# Side-chain swaps in a nanobody against nucleoside 2-deoxyribosyltransferase

The target is nucleoside 2-deoxyribosyltransferase from *Cladocopium goreaui*.

Target sequence: MEPDEPQADDEAMPSAAPRPGRCHLLLSGRFNSERVNNYMKAVKRRLEERRIPAYMVQAQVGQSFAELAWIGLSRAKGMVAFCTSDYGAYTGAGYETFHELEYAHDHQLQIFPIRLCEEWPPAPQDNPRGTIQNKLVFKNGLAFIDDRQMNNAEGAADQIADSVTSSGILFN

Starting nanobody, numbered sequentially along the chain: QVQLQESGGGLVQAGGSLRLSCAASGNIPPKNLDGWYRQAPGKEREFVAAIVGKTYKFYADSVKGRFTISRDNAKNTVYLQMNSLKPEDTAVYYCASNGGRYWGQGTQVTVSS

The two are predicted to dock like this:
């Protein structure tokens, strides 16, 4: 096939600007333990094996968390919520899961909760706003994937992938 | 076709203030995910600020406490209030929408010492 169009962004658009990119499922969760981080990466890996683009905010040295979080939200077509007991807790670090959840709910993105904690919905004591947001979203009849043992990331990802496929979410 | 147009740039003395505006036209999707970037001559682009949803705001460390992003949904316009400007803030400022799917042409901000 011939190319879609000539490269026009090298003179009109700033060269350092983020390029328009593939949309994705945003992986929303806390980055405060190696076990949870590895679980999220395993879900991401399996979703991508299933041809579902997935975005996890991971800042390298010198990268802006703020920019990466903005990109993640701005291109999200759905969100996977990794619901640990502290989901929605205040971090003070500029990455806040309760804001991500608020955005997804307010803009009617499909939300795929993975339950990773006994208390449901998660109720972080240090952030009443996050607790209220969790109750608003997760008690409103939204089905969750139960993997409280954190031992079936591939199964959780497969359930999400099946739902994405059947619902017709597009990542263009 | 969505178009973004920046305005409010100009020349200002150090310590002064400017307010940039980014107006969107055309058939805009309901998701208004807006940000500001800047590029000084000879430098890589730099993220400045973004606003997501109603209240979630992101700032680069270099502008925290001096710059404020806001949105007027009725006018479909995003603002960047820039206070306590420094010569280091001199750059072309670009607005972006929908995660960088749409970009403005930029407005020059020059801060004299």
């Amino acid at each position: 096939m011939e190319p879609d169009e000539p490269q026009a962004d090298d003179e009109a658009m700033p060269s350092a600007a983020p390029r328009p990119g593939r949309c994705h499922l945003l992986l929303s969760g806390r980055f405060n333990s190696e076990r949870v981080n590895n679980y999220m990466k395993a879900v991401k890996r399996r979703l991508e094996e299933r041809r579902i683009p997935a975005y996890m905010v991971q800042a390298q040295v010198g990268q802006s968390f703020a920019e990466l979080a903005w990109i993640g939200l701005s291109r999200a077509k759905g969100m996977v919520a990794f619901c640990t007991s502290d989901y929605g807790a205040y971090t003070g670090a500029g990455y806040e899961t309760f804001h991500e959840l608020e955005y997804a709910h307010d803009h009617q993105l499909q939300i795929f909760p993975i339950r990773l904690c006994e208390e449901w919905p998660p109720a972080p004591q240090d952030n009443p706003r996050g607790t209220i947001q969790n109750k608003l979203v997760f008690k409103n009849g939204l089905a969750f994937i139960d993997d409280r043992q954190m031992n079936n990331a591939e199964g959780a990802a497969d359930q999400i992938a099946d739902s994405v496929t059947s619902s017709g979410i597009l990542f263009n | 076709q969505v178009q973004l147009q920046e305005s409010g740039g100009g020349l200002v003395q150090a310590g002064g203030s400017l307010r940039l505006s980014c107006a969107a036209s055309g058939n805009i999707p309901p998701k208004n995910l807006d940000g500001w970037y800047r590029q000084a001559p000879g430098k890589e682009r730099e993220f400045v600020a973004a606003i997501v949803g109603k209240t979630y705001k992101f700032y680069a460390d270099s502008v925290k406490g001096r710059f404020t992003i806001s949105r007027d949904n009725a006018k479909n316009t995003v603002y960047l209030q820039m206070n306590s400007l420094k010569p280091e803030d001199t750059a072309v400022y670009y607005c972006a929408s929908n995660g960088g799917r749409y970009w403005g042409q930029g407005t020059q901000v020059t801060v004299s010492s």

All structures and binding outcomes here are computed rather than measured.

## Arginine in place of Leu33 and Gly35

Q: Is this mutant predicted to improve on the starting nanobody, our baseline?

A: No, it is a large step backward. Binder Leu33 rests against target Tyr103, and binder Gly35 grazes target Trp70. Two long, charged side chains may fit poorly beside these rings, but the mutant has no reliable modelled position to confirm that.

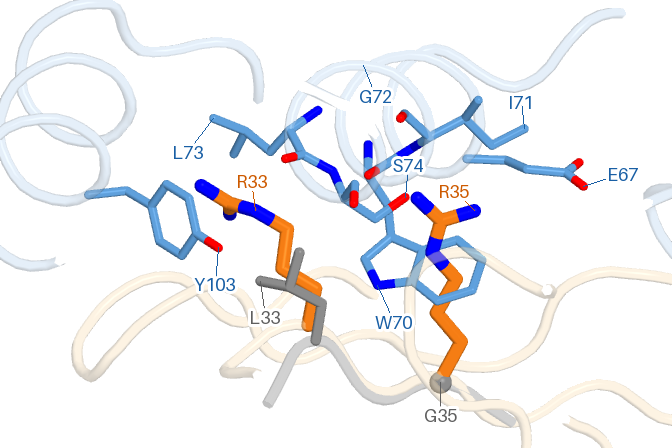
Arg33 and Gly35's arginine replacement are overlaid on the earlier pose near target Trp70 and Tyr103, with old side chains gray, new ones orange and target residues blue. These views use one predicted model apiece and draw its polar contacts as dashes; only those that persist from model to model count as bonds in the text.

## Proline in place of Ala50, methionine in place of Tyr59

Q: Is this mutant predicted to be a poorer binder than the baseline?

A: Yes, far poorer. Binder Ala50 sits against target Trp70, while binder Tyr59 only brushes target Ala66. Proline might distort the strand facing Trp70, though the mutant cannot be placed confidently and either swap could be responsible.

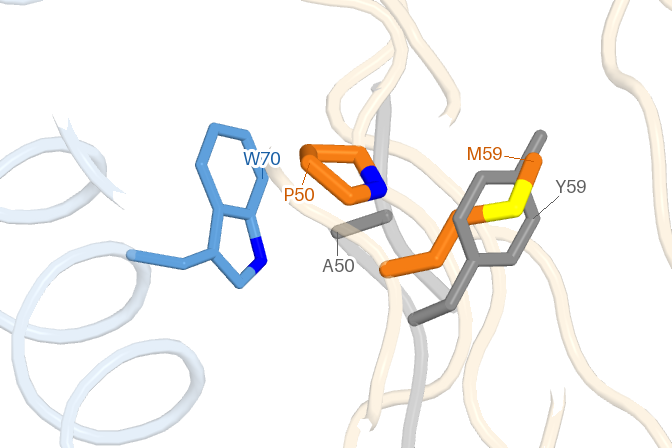
The swaps to Pro50 and Met59 are shown with target Trp70.

## Leucine in place of Lys31, glutamate in place of Gly100

Q: Would switching to this mutant improve predicted binding?

A: No, it is a setback. Binder Lys31 lies against target His107, and binder Gly100 skims target Pro18, Pro20 and Trp70. A charge may be unwelcome among those largely nonpolar rings, but the new binding geometry is uncertain.

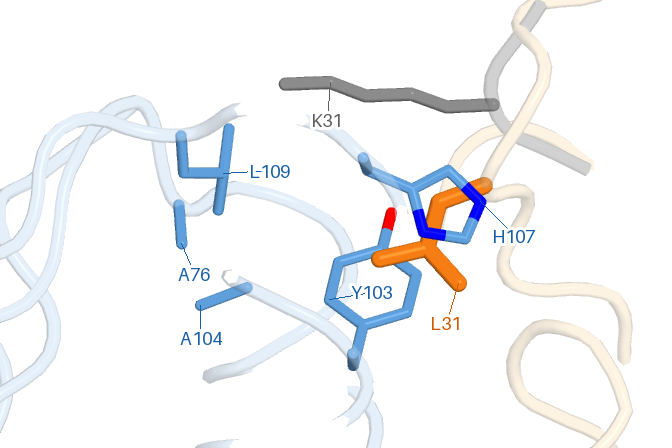
The swap to Leu31 is overlaid on the earlier pose near target Tyr103 and His107.

## Aspartate in place of Tyr56, tyrosine in place of Phe58

Q: Can I order this mutant and expect to keep binding?

A: No, predicted binding drops. Binder Tyr56 hydrogen-bonds to the target backbone at Gly94 and Glu96 and leans on target His99. Binder Phe58 covers target Ala66, Ala69 and Trp70. No dependable pose emerges, but aspartate may be too short for the old contacts, and an added hydroxyl may suit the nonpolar patch poorly.

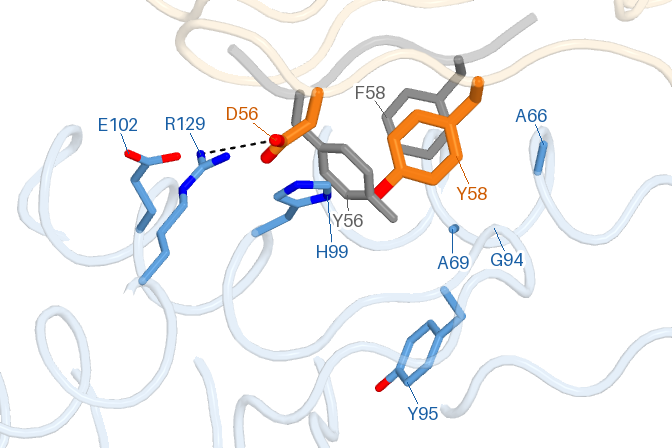
The swaps to Asp56 and Tyr58 appear with target Ala66, Ala69, Gly94 and His99.

## Tyrosine in place of Asp34, glutamate in place of Asn98

Q: Do these swaps undermine the baseline's predicted binding?

A: No, they build on it, and this mutant becomes the baseline. Binder Tyr34 only grazes target Trp70, as aspartate does. Binder position 98 goes from brushing target Ser74 to hydrogen-bonding through its backbone to target Arg75.

The pose also shifts. Binder Gly99 gains a backbone hydrogen bond to target Ser74, while binder Arg101 approaches the like charge of target Arg75. The gain may reflect this repositioning more than either side chain's own contacts.

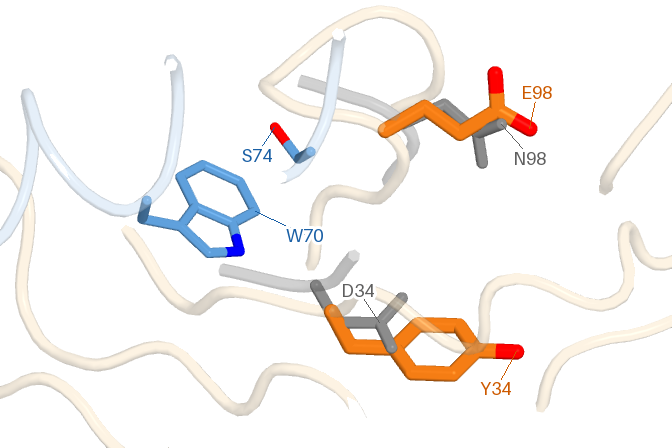
The swaps to Tyr34 and Glu98 appear with target Trp70 and Ser74.

## Proline in place of Leu33, leucine in place of Tyr56

Q: Is this mutant predicted to be an improvement on the baseline?

A: Yes, a large one, and both swaps carry forward. Binder Pro33 keeps leucine's contacts with target Ser74 and Tyr103 and adds Trp70. Binder position 56 trades target Leu73 for Tyr95 while keeping His99. Elsewhere, binder Phe58 gains packing against target Tyr95, and the backbone of binder Lys31 hydrogen-bonds to target His107.

Proline may steady its loop, and leucine may fit more snugly against the target's rings, but their contributions cannot be separated.

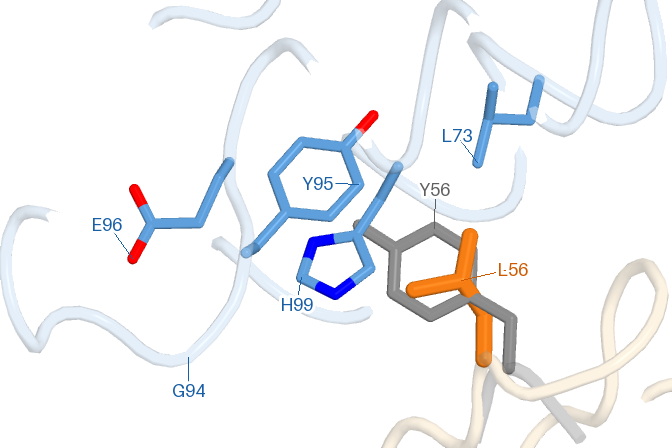
The swap to Leu56 is shown with target Leu73, Tyr95 and His99.

## Glutamate in place of Lys54, leucine in place of Gly100

Q: Is this mutant expected to bind more poorly than the baseline?

A: No, it is about equivalent, and the baseline stays. Binder position 54 loses its salt bridge to target Asp106, with no lasting contact to replace it. Binder Leu100 reaches target Pro18, Pro20 and Ile71, and binder Arg101 also meets Pro20. The added packing may offset the lost charge pair.

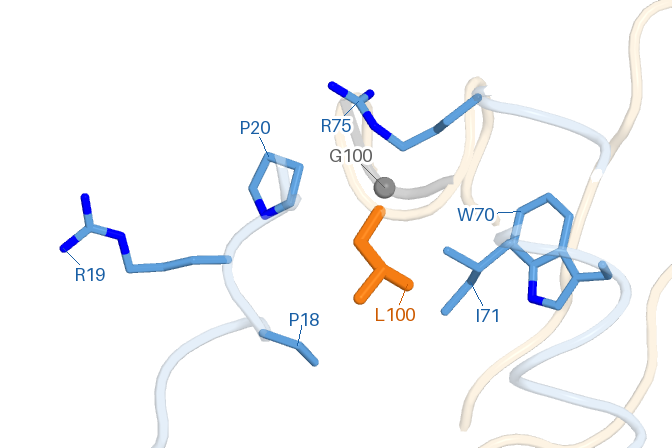
The swap to Leu100 is shown with target Pro18, Pro20 and Ile71.

## Methionine in place of Tyr34, valine in place of Gly99

Q: Would trading the baseline for this mutant improve predicted binding?

A: No, it is a setback. Binder position 34 still only skims target Trp70. Binder Val99 presses against target Trp70, Ile71, Ser74 and Arg75, but lacks glycine's backbone hydrogen bond to Ser74. That bond, or glycine's flexibility, may matter more than extra packing.

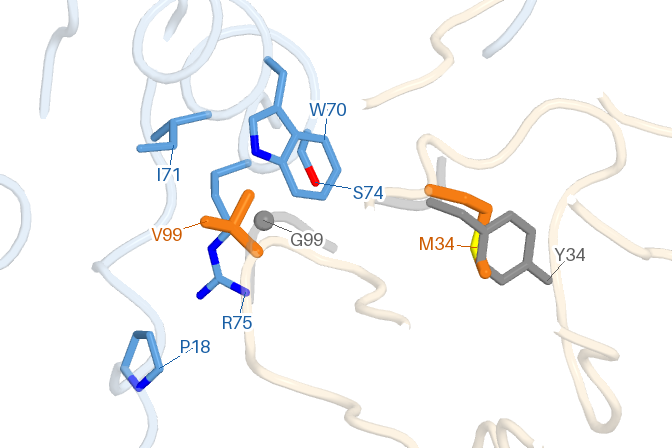
The swaps to Met34 and Val99 appear with target Trp70, Ile71, Ser74 and Arg75.

## Lysine in place of Thr55, tryptophan in place of Glu98

Q: Can I order this mutant without expecting to lose binding?

A: No, binding is predicted to drop. Binder Lys55 gives up threonine's light contacts with target His99, Glu102 and Arg129. Binder Trp98 makes a backbone hydrogen bond to target Arg75, but its large ring finds no packing partner. These small contact changes do not clearly explain the loss.

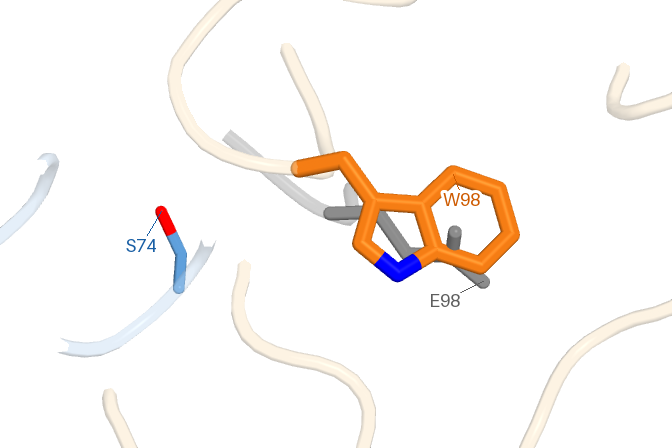
The swap to Trp98 is shown with target Ser74.

## Histidine in place of Gly53, aspartate in place of Glu98

Q: Are these swaps predicted to undermine what the baseline does well?

A: No, the mutant keeps pace, though it is not adopted. Binder Gly53 only brushes the target, whereas His53 lies against target Glu102 and hydrogen-bonds to Asp106. Binder Asp98 makes only light contact, and binder Gly99 loses its backbone bond to target Ser74. Gain and loss may cancel.

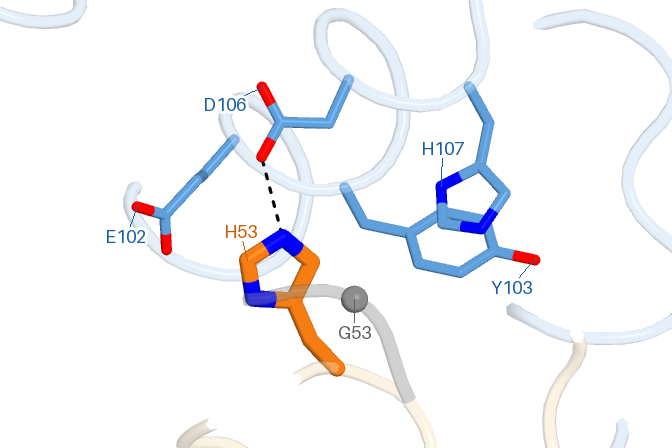
The swap to His53 is shown with target Glu102 and Asp106.

## Tyrosine in place of Pro33, asparagine in place of Leu56

Q: Is an improvement on the baseline predicted for this mutant?

A: No, it is a large step backward. Binder Tyr33 keeps target Ser74 but loses Trp70 and Tyr103. Binder Asn56 meets target Leu73 and His99, but neither it nor binder Phe58 now packs against target Tyr95. Reduced contact with the target's aromatic rings is a plausible cause.

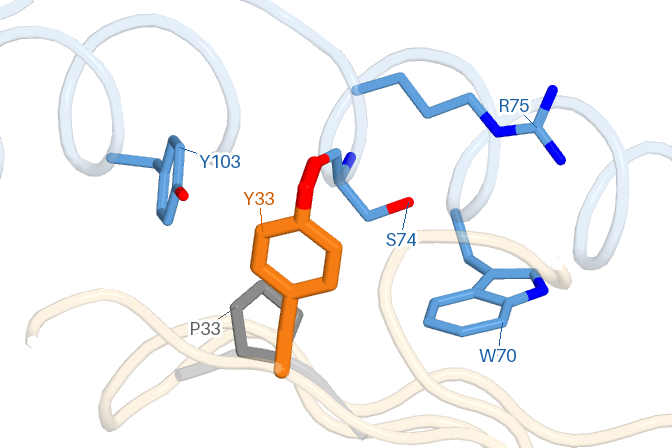
The swap to Tyr33 is shown with target Trp70, Ser74 and Tyr103.

## Valine in place of Glu98, isoleucine in place of Gly100

Q: Do the predictions make this mutant a poorer binder than the baseline?

A: Yes, a poorer one. Binder Val98 settles against target Ser74, while binder Ile100 finds no consistent partner. The old residues make only light contacts, so lost packing explains little. Two beta-branched side chains may restrict the loop around binder Gly99.

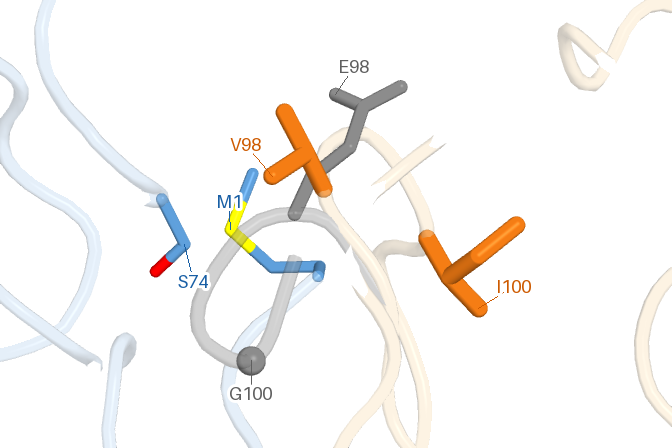
The swaps to Val98 and Ile100 appear with target Met1 and Ser74, with the old binder overlaid on the new pose.

## Leucine in place of Tyr34 and Phe58

Q: Would replacing the baseline with this mutant improve predicted binding?

A: Yes, it is an improvement and becomes the baseline. Binder Leu34 grazes target Trp70, as tyrosine does. Binder Leu58 keeps target Ala69 and Trp70 but sheds Ala66, Leu73 and Tyr95, while binder Arg101 gains packing against target Arg75. Contacts at the swapped positions do not explain the gain; smaller side chains may let the nanobody settle better.

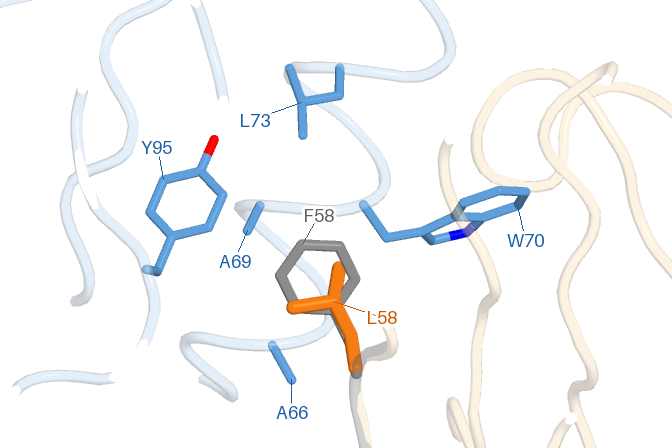
The swap to Leu58 is shown with target Ala66, Ala69, Trp70, Leu73 and Tyr95.

## Leucine in place of Lys31, glutamate in place of Gly99

Q: Can I order this mutant and expect binding to hold?

A: No, predicted binding drops sharply. Binder position 31 loses its backbone hydrogen bond to target His107. Binder Glu99 lies against target Trp70, Ile71 and Arg75, but without glycine's backbone bonds to Ser74 and Arg75. Binder Arg101 also loses its packing against Arg75. New contacts from binder Arg45 and Trp103 to target Pro18 apparently cannot compensate.

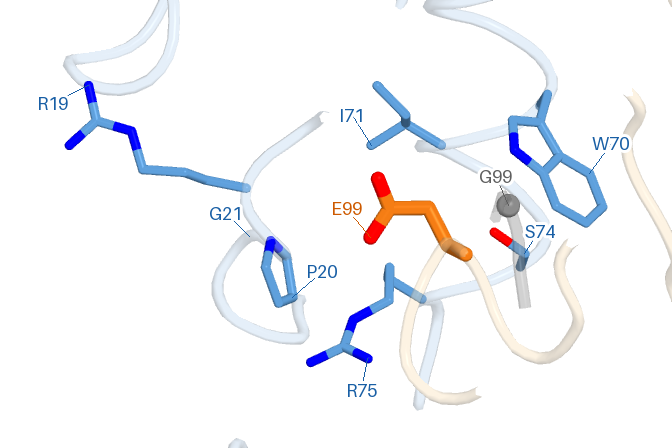
The swap to Glu99 is shown with target Trp70, Ile71, Ser74 and Arg75.

## Arginine in place of Pro33, methionine in place of Gly100

Q: Do these swaps undermine the baseline's modelled binding?

A: Yes, severely. Binder Arg33 meets target Trp70 and Tyr103 but loses Ser74, and binder Met100 reaches target Ile71. Binder Gly99 loses its bond to target Arg75, and binder Arg101 loses both its packing there and its hydrogen bond to the backbone of target Asn172. Either swap may be unseating this CDR3 loop.

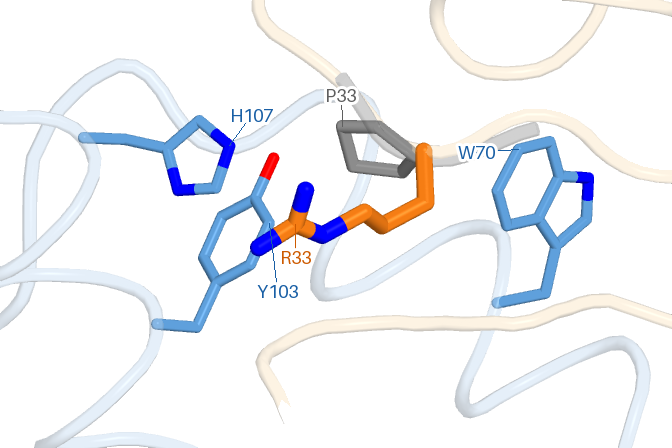
The swap to Arg33 appears with target Trp70, Tyr103 and His107, with the old binder overlaid on the new pose.

## Histidine in place of Thr55, tyrosine in place of Gly99

Q: Is this mutant predicted to do better than the baseline?

A: No, it is a large step backward. Binder His55 lacks threonine's hydrogen bond to target Glu102. Binder Tyr99 exchanges backbone bonds to target Ser74 and Arg75 for packing against Trp70, Ile71 and Arg75. Packing is also lost between binder Tyr37 and target Trp70, and between binder Arg101 and target Arg75. As with valine and glutamate, a side chain at 99 may hold the backbone away.

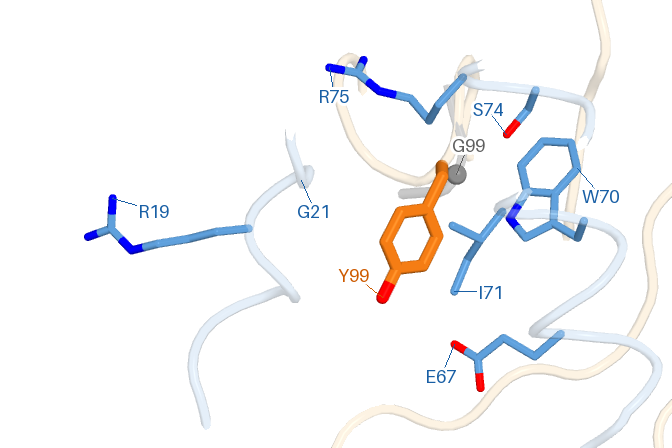
The swap to Tyr99 appears with target Trp70, Ile71, Ser74 and Arg75, with the old binder overlaid on the new pose.

## Arginine in place of Gly53, lysine in place of Glu98

Q: Is this mutant predicted to bind less well than the baseline?

A: No, it is about equivalent, so the baseline stays. Binder Arg53 forms salt bridges with target Glu102 and Asp106. Binder Lys98 keeps the backbone bond to target Arg75 but brings positive charge near target Lys77. Repulsion there may offset the new attraction.

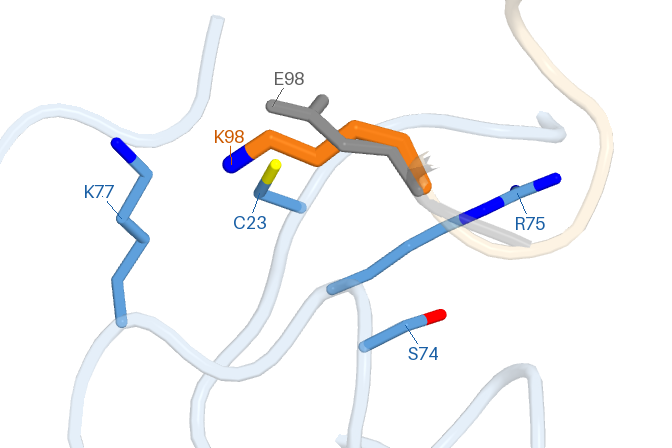
The swap to Lys98 appears with target Arg75 and Lys77, with the old binder overlaid on the new pose.

## The resulting design and what this target wants

The best design is the mutant with leucine in place of Tyr34 and Phe58, which also inherits Pro33, Leu56 and Glu98. It is predicted to bind far better than the start, with a confidently modelled interface.

Final sequence: QVQLQESGGGLVQAGGSLRLSCAASGNIPPKNPLGWYRQAPGKEREFVAAIVGKTLKLYADSVKGRFTISRDNAKNTVYLQMNSLKPEDTAVYYCASEGGRYWGQGTQVTVSS

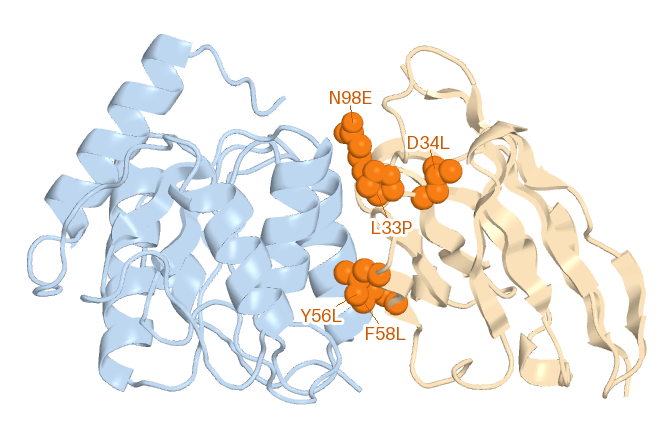
The final complex shows the target in pale blue and the binder in pale orange, with side chains that differ from the start as orange spheres.

The predictions favor a nonpolar and aromatic surface around target Trp70, supplied by binder Tyr37, Phe47, Ala50, Val52 and Leu58. They also favor compact nonpolar side chains nearby: proline at binder 33 against target Ser74 and Tyr103, leucine at 56 against target Tyr95 and His99, and leucine at the lightly touching position 34. Because all swaps come in pairs, each single-position preference is an inference.

Hydrogen bonds complete the modelled interface. Binder Tyr37 bonds to target Glu67 and Trp70, binder Thr55 to target Glu102, and the backbone of binder Lys31 to target His107. The binder backbone at 98 and 99 holds target Ser74 and Arg75, supported by binder Arg101. Glycine is favored at 99, while 98 appears to tolerate either charge.

The predictions disfavor mutants with larger residues at binder 99, arginine or tyrosine at 33, short polar side chains at 56, or hydrophobic ones at 31 or 98. Extra packing brings no predicted gain in the mutants that give up the backbone hydrogen bonds of binder Gly99.